Mutational series of a nanobody against a DNA base-flipping protein

Target, a DNA base-flipping protein: MDTHDSFPQRVWQIVAAIPEGYVTTYGDVARLAGSPRAARQVGGVLKRLPEGSSLPWHRVVNRHGIISLTGPDLQRQRQALLAEGVVVSGDGRIDMQRFRWVY

Starting nanobody, numbered sequentially rather than by an antibody scheme: DVQLVESGGGLVQPGGSLRLSCAASGFTINDYVMGWFRQAPGKEREFIGTIRAGSDRHWYAVSEKGRFTISRDNSKNTLYLQMNSLRPEDTAVYYCARHDIRRSTGLQTYWGQGTLVTVSS

A model of the two together, with the target as the first chain:
Amino acid sequence: MDTHDSFPQRVWQIVAAIPEGYVTTYGDVARLAGSPRAARQVGGVLKRLPEGSSLPWHRVVNRHGIISLTGPDLQRQRQALLAEGVVVSGDGRIDMQRFRWVY
Amino acid sequence: DVQLVESGGGLVQPGGSLRLSCAASGFTINDYVMGWFRQAPGKEREFIGTIRAGSDRHWYAVSEKGRFTISRDNSKNTLYLQMNSLRPEDTAVYYCARHDIRRSTGLQTYWGQGTLVTVSS
């Protein structure tokens, strides 16, 4: 049982649970996965998602409530969040008091 | 006591279909994020997908071409995995899971015992 629940698998389980219309942070995902200092590693896991994955990685932002991507990638994540009713500024800023996942 | 019992596994030919069931007791499945995983011999457990509490919304981690569908029947407190167009690489033990996510304890996962699916020509 416990040998089958790797950190990437735990990250996937947590990200899959983020409700539409809400966001969380890389740090929150890391903490919930049992590795509170592994926020950068969460980013790596999400970047390496298999082609065609439907996991809602777009619902994960940095500790300041800002999309950490730039250029076209920022706009792609921003548009996905806007489509779910999350208010996102042009530079990728989100009001975390309003939109942060409470679990 | 929280208990998850998978059933419906077995031997099936490539191209076939199978519906797995996960009977839950000790809790109401509609109140929790529920998921399906599988594990082939010698490999890491693979996340298939989840269905969210109080909703029919679900997410799939494995790249599937529409072959698998997760659903639940709240009147029977049972989670389902419908698998179509099965391939030999789908051979694995399939596990039902309940995901508890809490601020204080983080992710806690309750697993069933698993049901074996063998896809063999």
């Amino acid at each position: 049982m416990d040998t089958h629940d790797s950190f990437p698998q735990r990250v996937w389980q947590i990200v899959a649970a983020i409700p539409e219309g809400y966001v969380t942070t890389y740090g929150d995902v890391a903490r919930l996965a049992g590795s509170p200092r592994a926020a950068r590693q969460v980013g790596g896991v999400l970047k390496r998602l298999p082609e065609g994955s439907s996991l809602p990685w777009h619902r994960v932002v940095n500790r300041h409530g800002i999309i950490s991507l730039t250029g076209p990638d920022l706009q792609r994540q921003r548009q996905a969040l806007l489509a779910e009713g999350v208010v996102v500024s042009g530079d990728g800023r989100i009001d975390m008091q309003r939109f942060r996942w409470v679990y | 006591d929280v208990q998850l019992v998978e059933s419906g596994g077995g031997l099936v030919q490539p191209g076939g279909s199978l519906r797995l069931s996960c009977a839950a007791s000790g809790f109401t499945i509609n109140d929790y994020v529920m998921g399906w995983f599988r594990q082939a011999p010698g490999k890491e457990r693979e996340f298939i997908g989840t269905i969210r509490a109080g909703s029919d919304r679900h997410w799939y981690a494995v790249s599937e071409k529409g072959r698998f569908t997760i659903s639940r029947d709240n009147s029977k407190n049972t989670l389902y995995l419908q698998m179509n167009s099965l391939r030999p690489e789908d051979t694995a033990v399939y596990y039902c899971a309940r995901h508890d996510i809490r601020r204080s304890t983080g992710l806690q996962t309750y697993w069933g015992q698993g049901t074996l699916v063998t896809v063999s020509s």

All structures and changes in binding were predicted by computation, and none was measured in the laboratory.

Trial 1 changed arginine 52 to isoleucine in the binder's CDR2. Arg52 had hydrogen-bonded to the backbone of target Ile18, rested against target Pro19 and lain near the like charge of target Arg59. Predicted affinity rose, and the variant became the incumbent, the design on which further mutations were made. Ile52 packed against target Ala16, and binder Thr50 gained a hydrogen bond to target Gln13. A compact nonpolar side chain may suit this alanine surface. Relief of charge repulsion is a less certain explanation, because binder Arg57 now approached target Arg59.

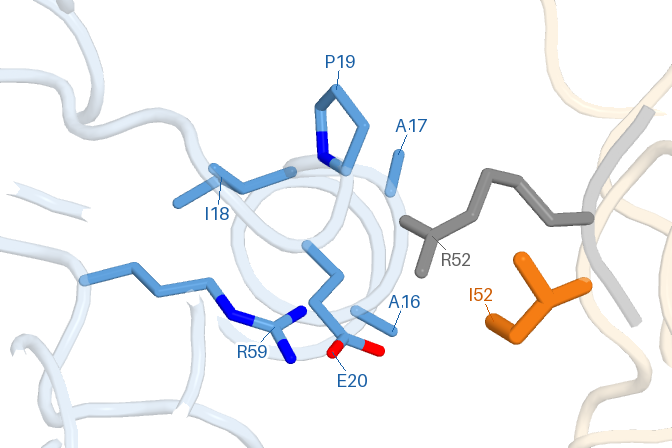
Arginine 52 to isoleucine near target Ala16, Ile18, Pro19 and Arg59, with the old side chain gray, the new one orange and target residues blue. Throughout, dashed lines are the polar contacts of just the one model drawn; the description keeps to bonds found in a majority of the models.

In trial 2, the mutation was arginine 102 to phenylalanine in CDR3, where the arginine had only grazed target Leu32 and Tyr103. The variant was inferior by the score and was set aside. Phe102 made the same marginal contacts, so the change probably exposed a hydrophobic ring without burying it against the target.

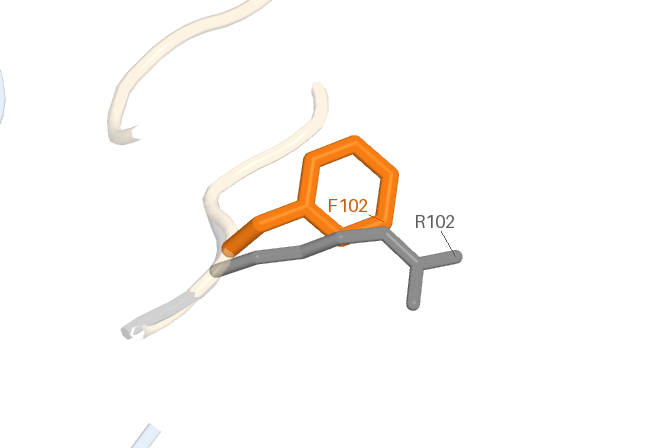
Arginine 102 to phenylalanine, with no target residue near enough to be drawn.

Trial 3 changed glycine 106 to leucine, at a CDR3 position in faint contact with target Leu32. Computed binding went down sharply, and the glycine was retained. The variant could not be placed reliably on the target, leaving its contacts unknown. The loop may need glycine's backbone freedom or lack room for a large side chain.

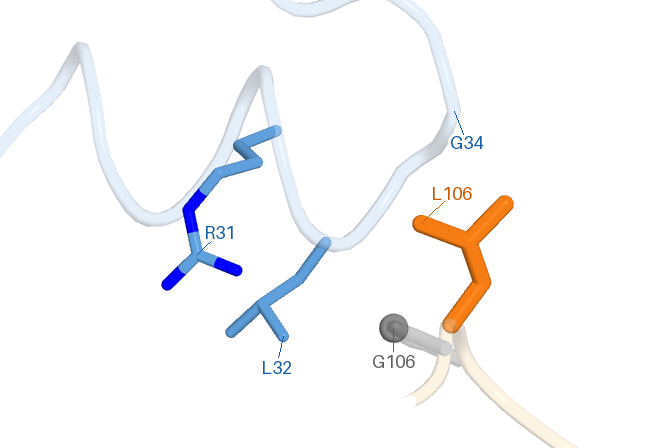
Glycine 106 to leucine, with target Arg31, Leu32 and Gly34.

Trial 4 took valine 33 to histidine in CDR1. The valine had packed against Ala17 in a target helix. This mutation was predicted to be helpful and joined Ile52 in the incumbent. His33 still lay against Ala17, while binder Phe37 gained contact with target Asp5 and binder Thr50 lost its hydrogen bond to target Gln13. The flat imidazole ring may cover the alanine's methyl group better than valine did.

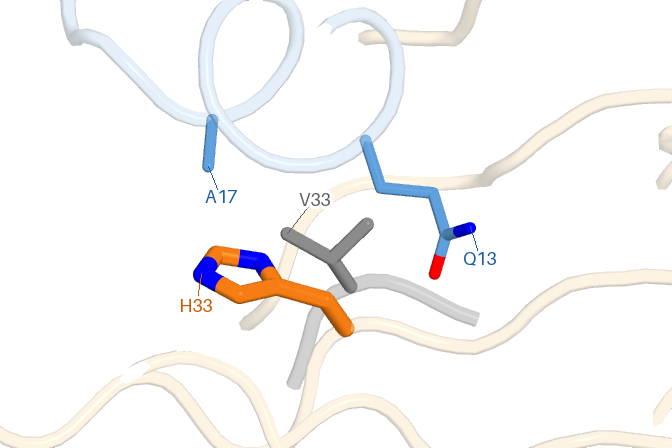
Valine 33 to histidine, with target Gln13 and Ala17.

Trial 5 changed arginine 57 to leucine in CDR2, where the arginine had sat close to the positive charge of target Arg59. Predicted affinity fell, so Arg57 stayed. Leu57 found no lasting partner on the target, and binder Phe37 lost contact with target Asp5. Any benefit from removing the like charge may have been outweighed by leaving a nonpolar side chain exposed.

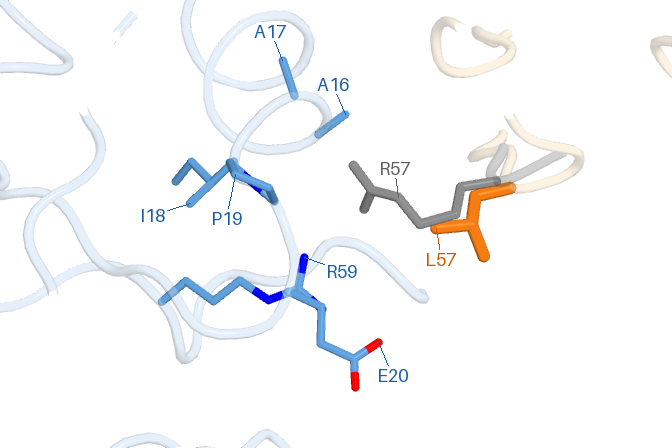
Arginine 57 to leucine, with target Pro19, Glu20 and Arg59 among the residues shown.

Trial 6 applied glycine 106 to leucine to the incumbent that now carried His33. Gly106 had still been just touching target Leu32. The mutation was predicted to be very harmful and was discarded. Once again no dependable binding pose emerged, which suggests that the difficulty lay within CDR3 and was not relieved by the CDR1 change.

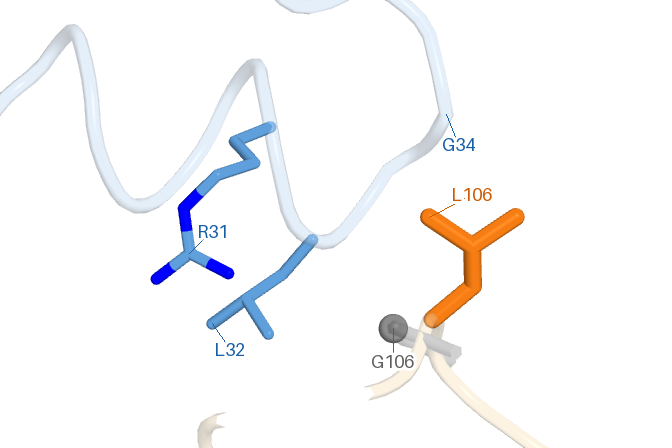
Glycine 106 to leucine, beside target Arg31, Leu32 and Gly34.

In trial 7, the mutation was glutamine 108 to lysine, at a CDR3 position with no persistent target contact. Computed binding was essentially unchanged, and the incumbent stood. Lys108 did not engage the target either. Binder Thr50 regained its hydrogen bond to target Gln13, and binder Trp111 replaced Phe37 against target Asp5. Meanwhile, binder Ile101 and Leu107 lost their packing with target Tyr103 and Gln13, respectively. These shifts may have offset one another.

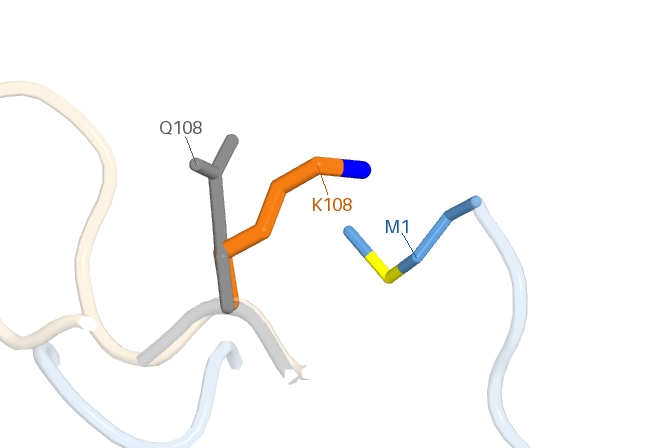
Glutamine 108 to lysine, with target Met1.

Trial 8 changed glycine 106 to isoleucine, again at the CDR3 site bordering target Leu32. The variant was inferior by the score and was not kept. Ile106 reached target Gly34, but that contact apparently did not repay the cost of placing a bulky residue in the loop. The penalty was smaller than with leucine, a difference that the contacts did not clearly explain.

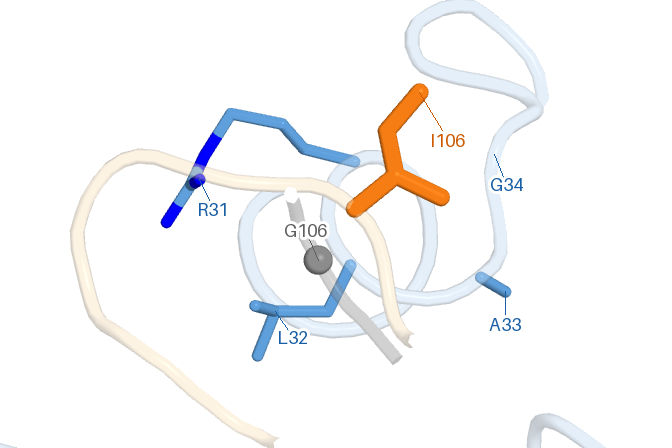
Glycine 106 to isoleucine, with target Arg31, Leu32, Ala33 and Gly34.

Trial 9 converted isoleucine 101 to leucine in CDR3. The isoleucine had nestled among target Ile14, Leu32, Trp101 and Tyr103. Computed binding went down, and Ile101 was retained. The leucine held on to target Leu32 and Trp101 but no longer packed against Ile14 or Tyr103. Since the two side chains are isomers, this hydrophobic patch seems to select for shape, favoring a branch close to the backbone.

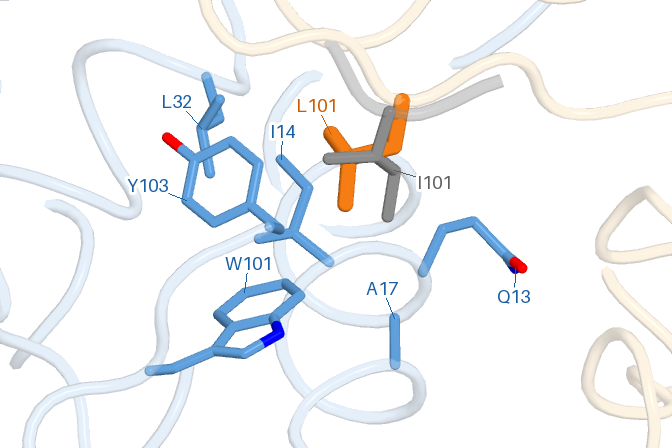
Isoleucine 101 to leucine, with target Ile14, Leu32, Trp101 and Tyr103.

Trial 10 changed histidine 33 to tyrosine in CDR1, where the histidine had covered target Ala17. Predicted affinity fell steeply, and His33 remained. Tyr33 kept the packing and added a hydrogen bond to the Ala17 backbone, while binder Phe37 lost contact with target Asp5. These changes alone did not account for so large a drop. The site may fit a small ring better than either valine or the longer tyrosine.

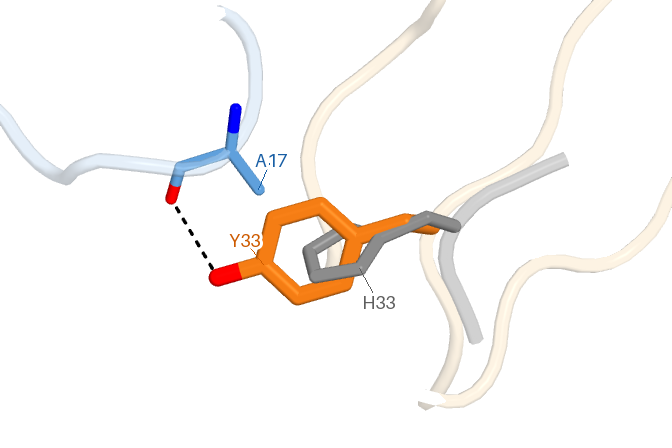
Histidine 33 to tyrosine, with target Ala17.

In trial 11, the mutation was threonine 109 to tyrosine in CDR3. In the incumbent, the threonine had only brushed target Asp5 and Gln13. The change was predicted to be harmful and was dropped. Tyr109 packed against Asp5 and hydrogen-bonded to it, while binder Phe37 lost its contact with that residue. The large ring may have displaced an existing interaction in making its own.

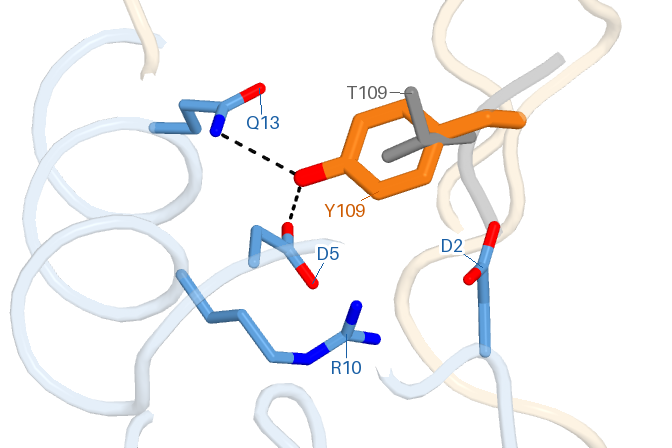
Threonine 109 to tyrosine, with target Asp2, Asp5, Arg10 and Gln13.

Trial 12 changed leucine 107 to asparagine in CDR3. Leu107 had lain against target Arg10, Gln13 and Ile14, and its main chain had hydrogen-bonded to Arg10 and to the backbone of target Leu32. The variant was far inferior by the score, and the leucine stayed. No trustworthy pose was obtained. A shorter, polar side chain probably could not replace the nonpolar packing that seated the loop against the target helices.

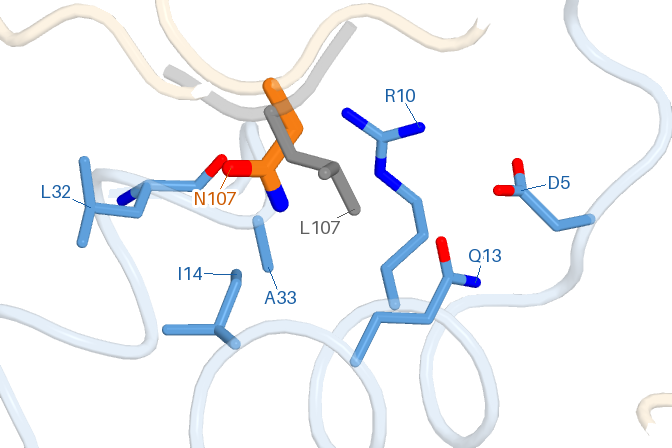
Leucine 107 to asparagine, laid onto the earlier design's pose, with target Arg10, Gln13, Ile14 and Leu32.

Trial 13 took tryptophan 59 to tyrosine in CDR2, where the indole had contacted target Trp12, Ala16, Ser54 and Leu55. The mutation was predicted to be harmless but brought no clear gain, so the incumbent was unchanged. Tyr59 gave up Trp12, kept the other contacts, reached target Pro56 and hydrogen-bonded to target Arg59. Binder Arg57 left target Arg59 for a salt bridge with Glu20, and binder Tyr60 made a backbone hydrogen bond to target Ser53. Binder Phe37 shifted from target Asp5 to Gln13, and binder Ile101 lost target Tyr103. New polar interactions plausibly balanced the lost packing.

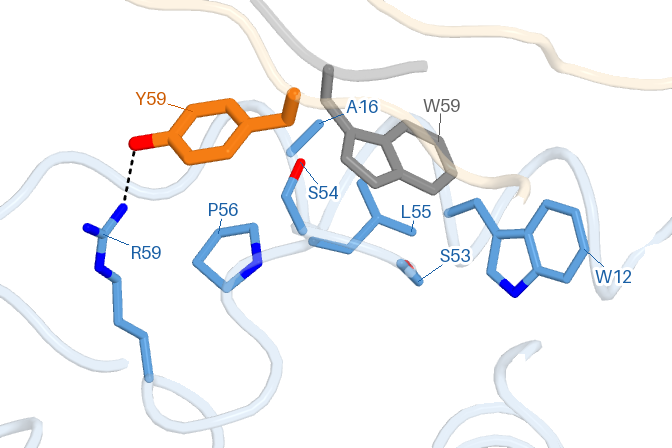
Tryptophan 59 to tyrosine, with target Trp12, Ala16, Ser54, Leu55, Pro56 and Arg59.

Trial 14 changed glutamine 108 to aspartate in CDR3, where the glutamine had no stable partner on the target. Predicted affinity fell, and the mutation was not adopted. Asp108 also stayed clear of the target, so the contacts offered no explanation. Given that lysine was tolerated, the shorter side chain or its negative charge may have been responsible.

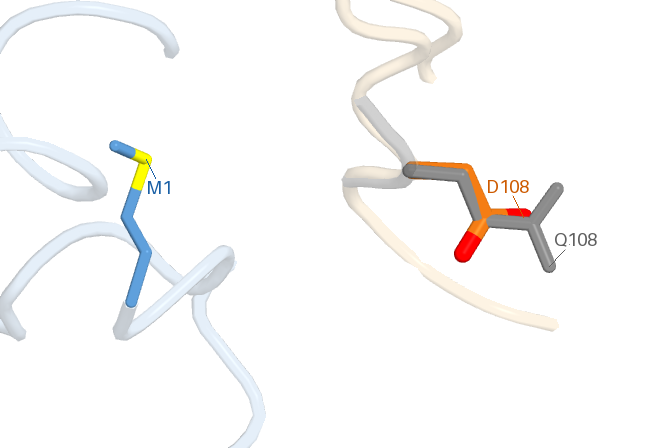
Glutamine 108 to aspartate, with target Met1.

In trial 15, the mutation was isoleucine 52 to tryptophan in CDR2. By this stage the isoleucine made only light contact with target Ala16 and Ala17. Computed binding went down, leaving Ile52 in place. Trp52 packed against target Ala16 and Pro56 and hydrogen-bonded to the Ala16 backbone. Binder Arg57 formed a salt bridge with target Glu20, binder Thr109 hydrogen-bonded to target Gln13, and binder Phe37 moved from target Asp5 to Gln13. The added contacts did not explain the decline, although the results with arginine and tryptophan both suggest a preference for a compact residue.

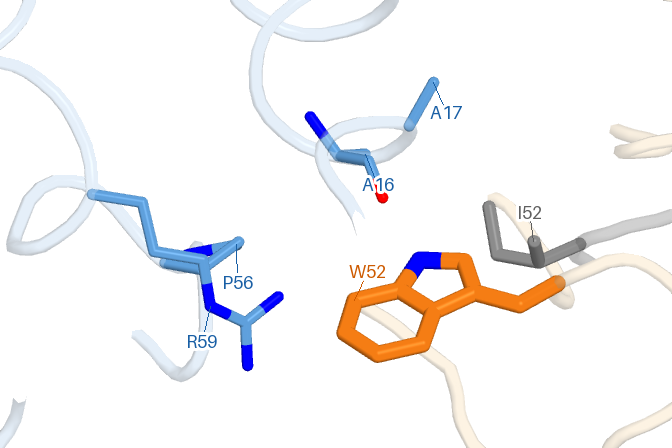
Isoleucine 52 to tryptophan, with target Ala16, Ala17, Pro56 and Arg59.

Trial 16 changed histidine 99 to leucine in CDR3. The histidine had both packed against target Gln13 and hydrogen-bonded to it. The variant was superior by the score and became the incumbent. Leu99 kept the packing without the hydrogen bond. In the binder framework, Phe37 gained contact with Gln13, and Phe47 made a backbone hydrogen bond to target Gln9. A nonpolar neighbor for the glutamine's methylene groups may have let the helix settle more closely against the nanobody.

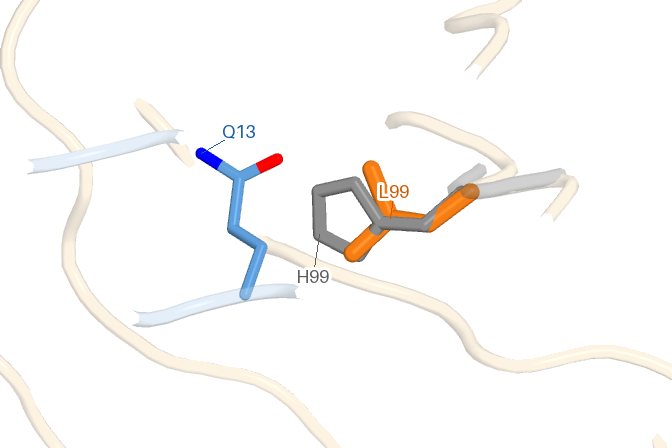
Histidine 99 to leucine, with target Gln13.

Trial 17 converted glutamine 108 to alanine in CDR3, where the glutamine now skimmed target Met1. Predicted affinity fell by a wide margin, and Gln108 was retained. Ala108 had no consistent target contact, and binder Phe37 and Trp111 lost their packing with target Asp5 and His4, respectively. Together with the lysine and aspartate results, this suggests that a long polar side chain here supports the interface indirectly, perhaps by shaping CDR3.

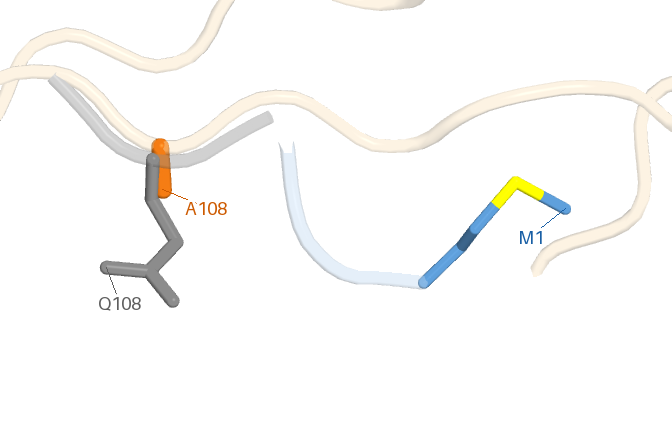
Glutamine 108 to alanine, with target Met1.

The best design combined arginine 52 to isoleucine, valine 33 to histidine and histidine 99 to leucine. It was far superior to the starting nanobody by the score, and its interface was predicted with confidence.

Final sequence: DVQLVESGGGLVQPGGSLRLSCAASGFTINDYHMGWFRQAPGKEREFIGTIIAGSDRHWYAVSEKGRFTISRDNSKNTLYLQMNSLRPEDTAVYYCARLDIRRSTGLQTYWGQGTLVTVSS

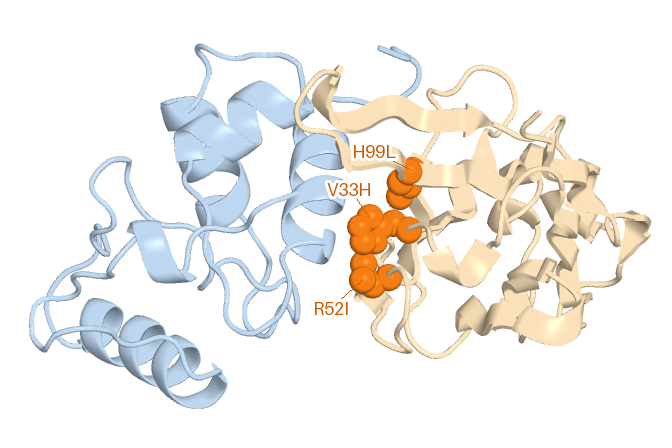
The final complex, with the target pale blue, the binder pale orange and the side chains that differ from the start as orange spheres.

Overall, the predictions favored a binder that covered the target helix around Gln13, and the adjoining hydrophobic patch, with closely fitting and mostly nonpolar side chains. In CDR3, this meant leucine at 99 against target Gln13, isoleucine at 101 among target Ile14, Leu32, Trp101 and Tyr103, and leucine at 107 against target Arg10, Gln13 and Ile14. Near target Ala16 and Ala17, a small ring was preferred at binder position 33 and a compact aliphatic residue at 52, while tryptophan and tyrosine served about equally at 59. Binder framework residues Phe37, Arg45, Phe47, Ala61 and Trp111 met the target between Asp2 and Gln13, and binder Arg103 made a backbone hydrogen bond to target Arg31, although none of these was varied.

The predictions also favored keeping several binder residues that made little direct contact: glycine at 106, a long polar side chain at 108, and the arginines at 57 and 102 over the nonpolar replacements tried. They disfavored polar asparagine at 107 and large aromatic residues at 33, 52 and 109, each of which lowered computed binding, the aromatics despite forming new hydrogen bonds to the target.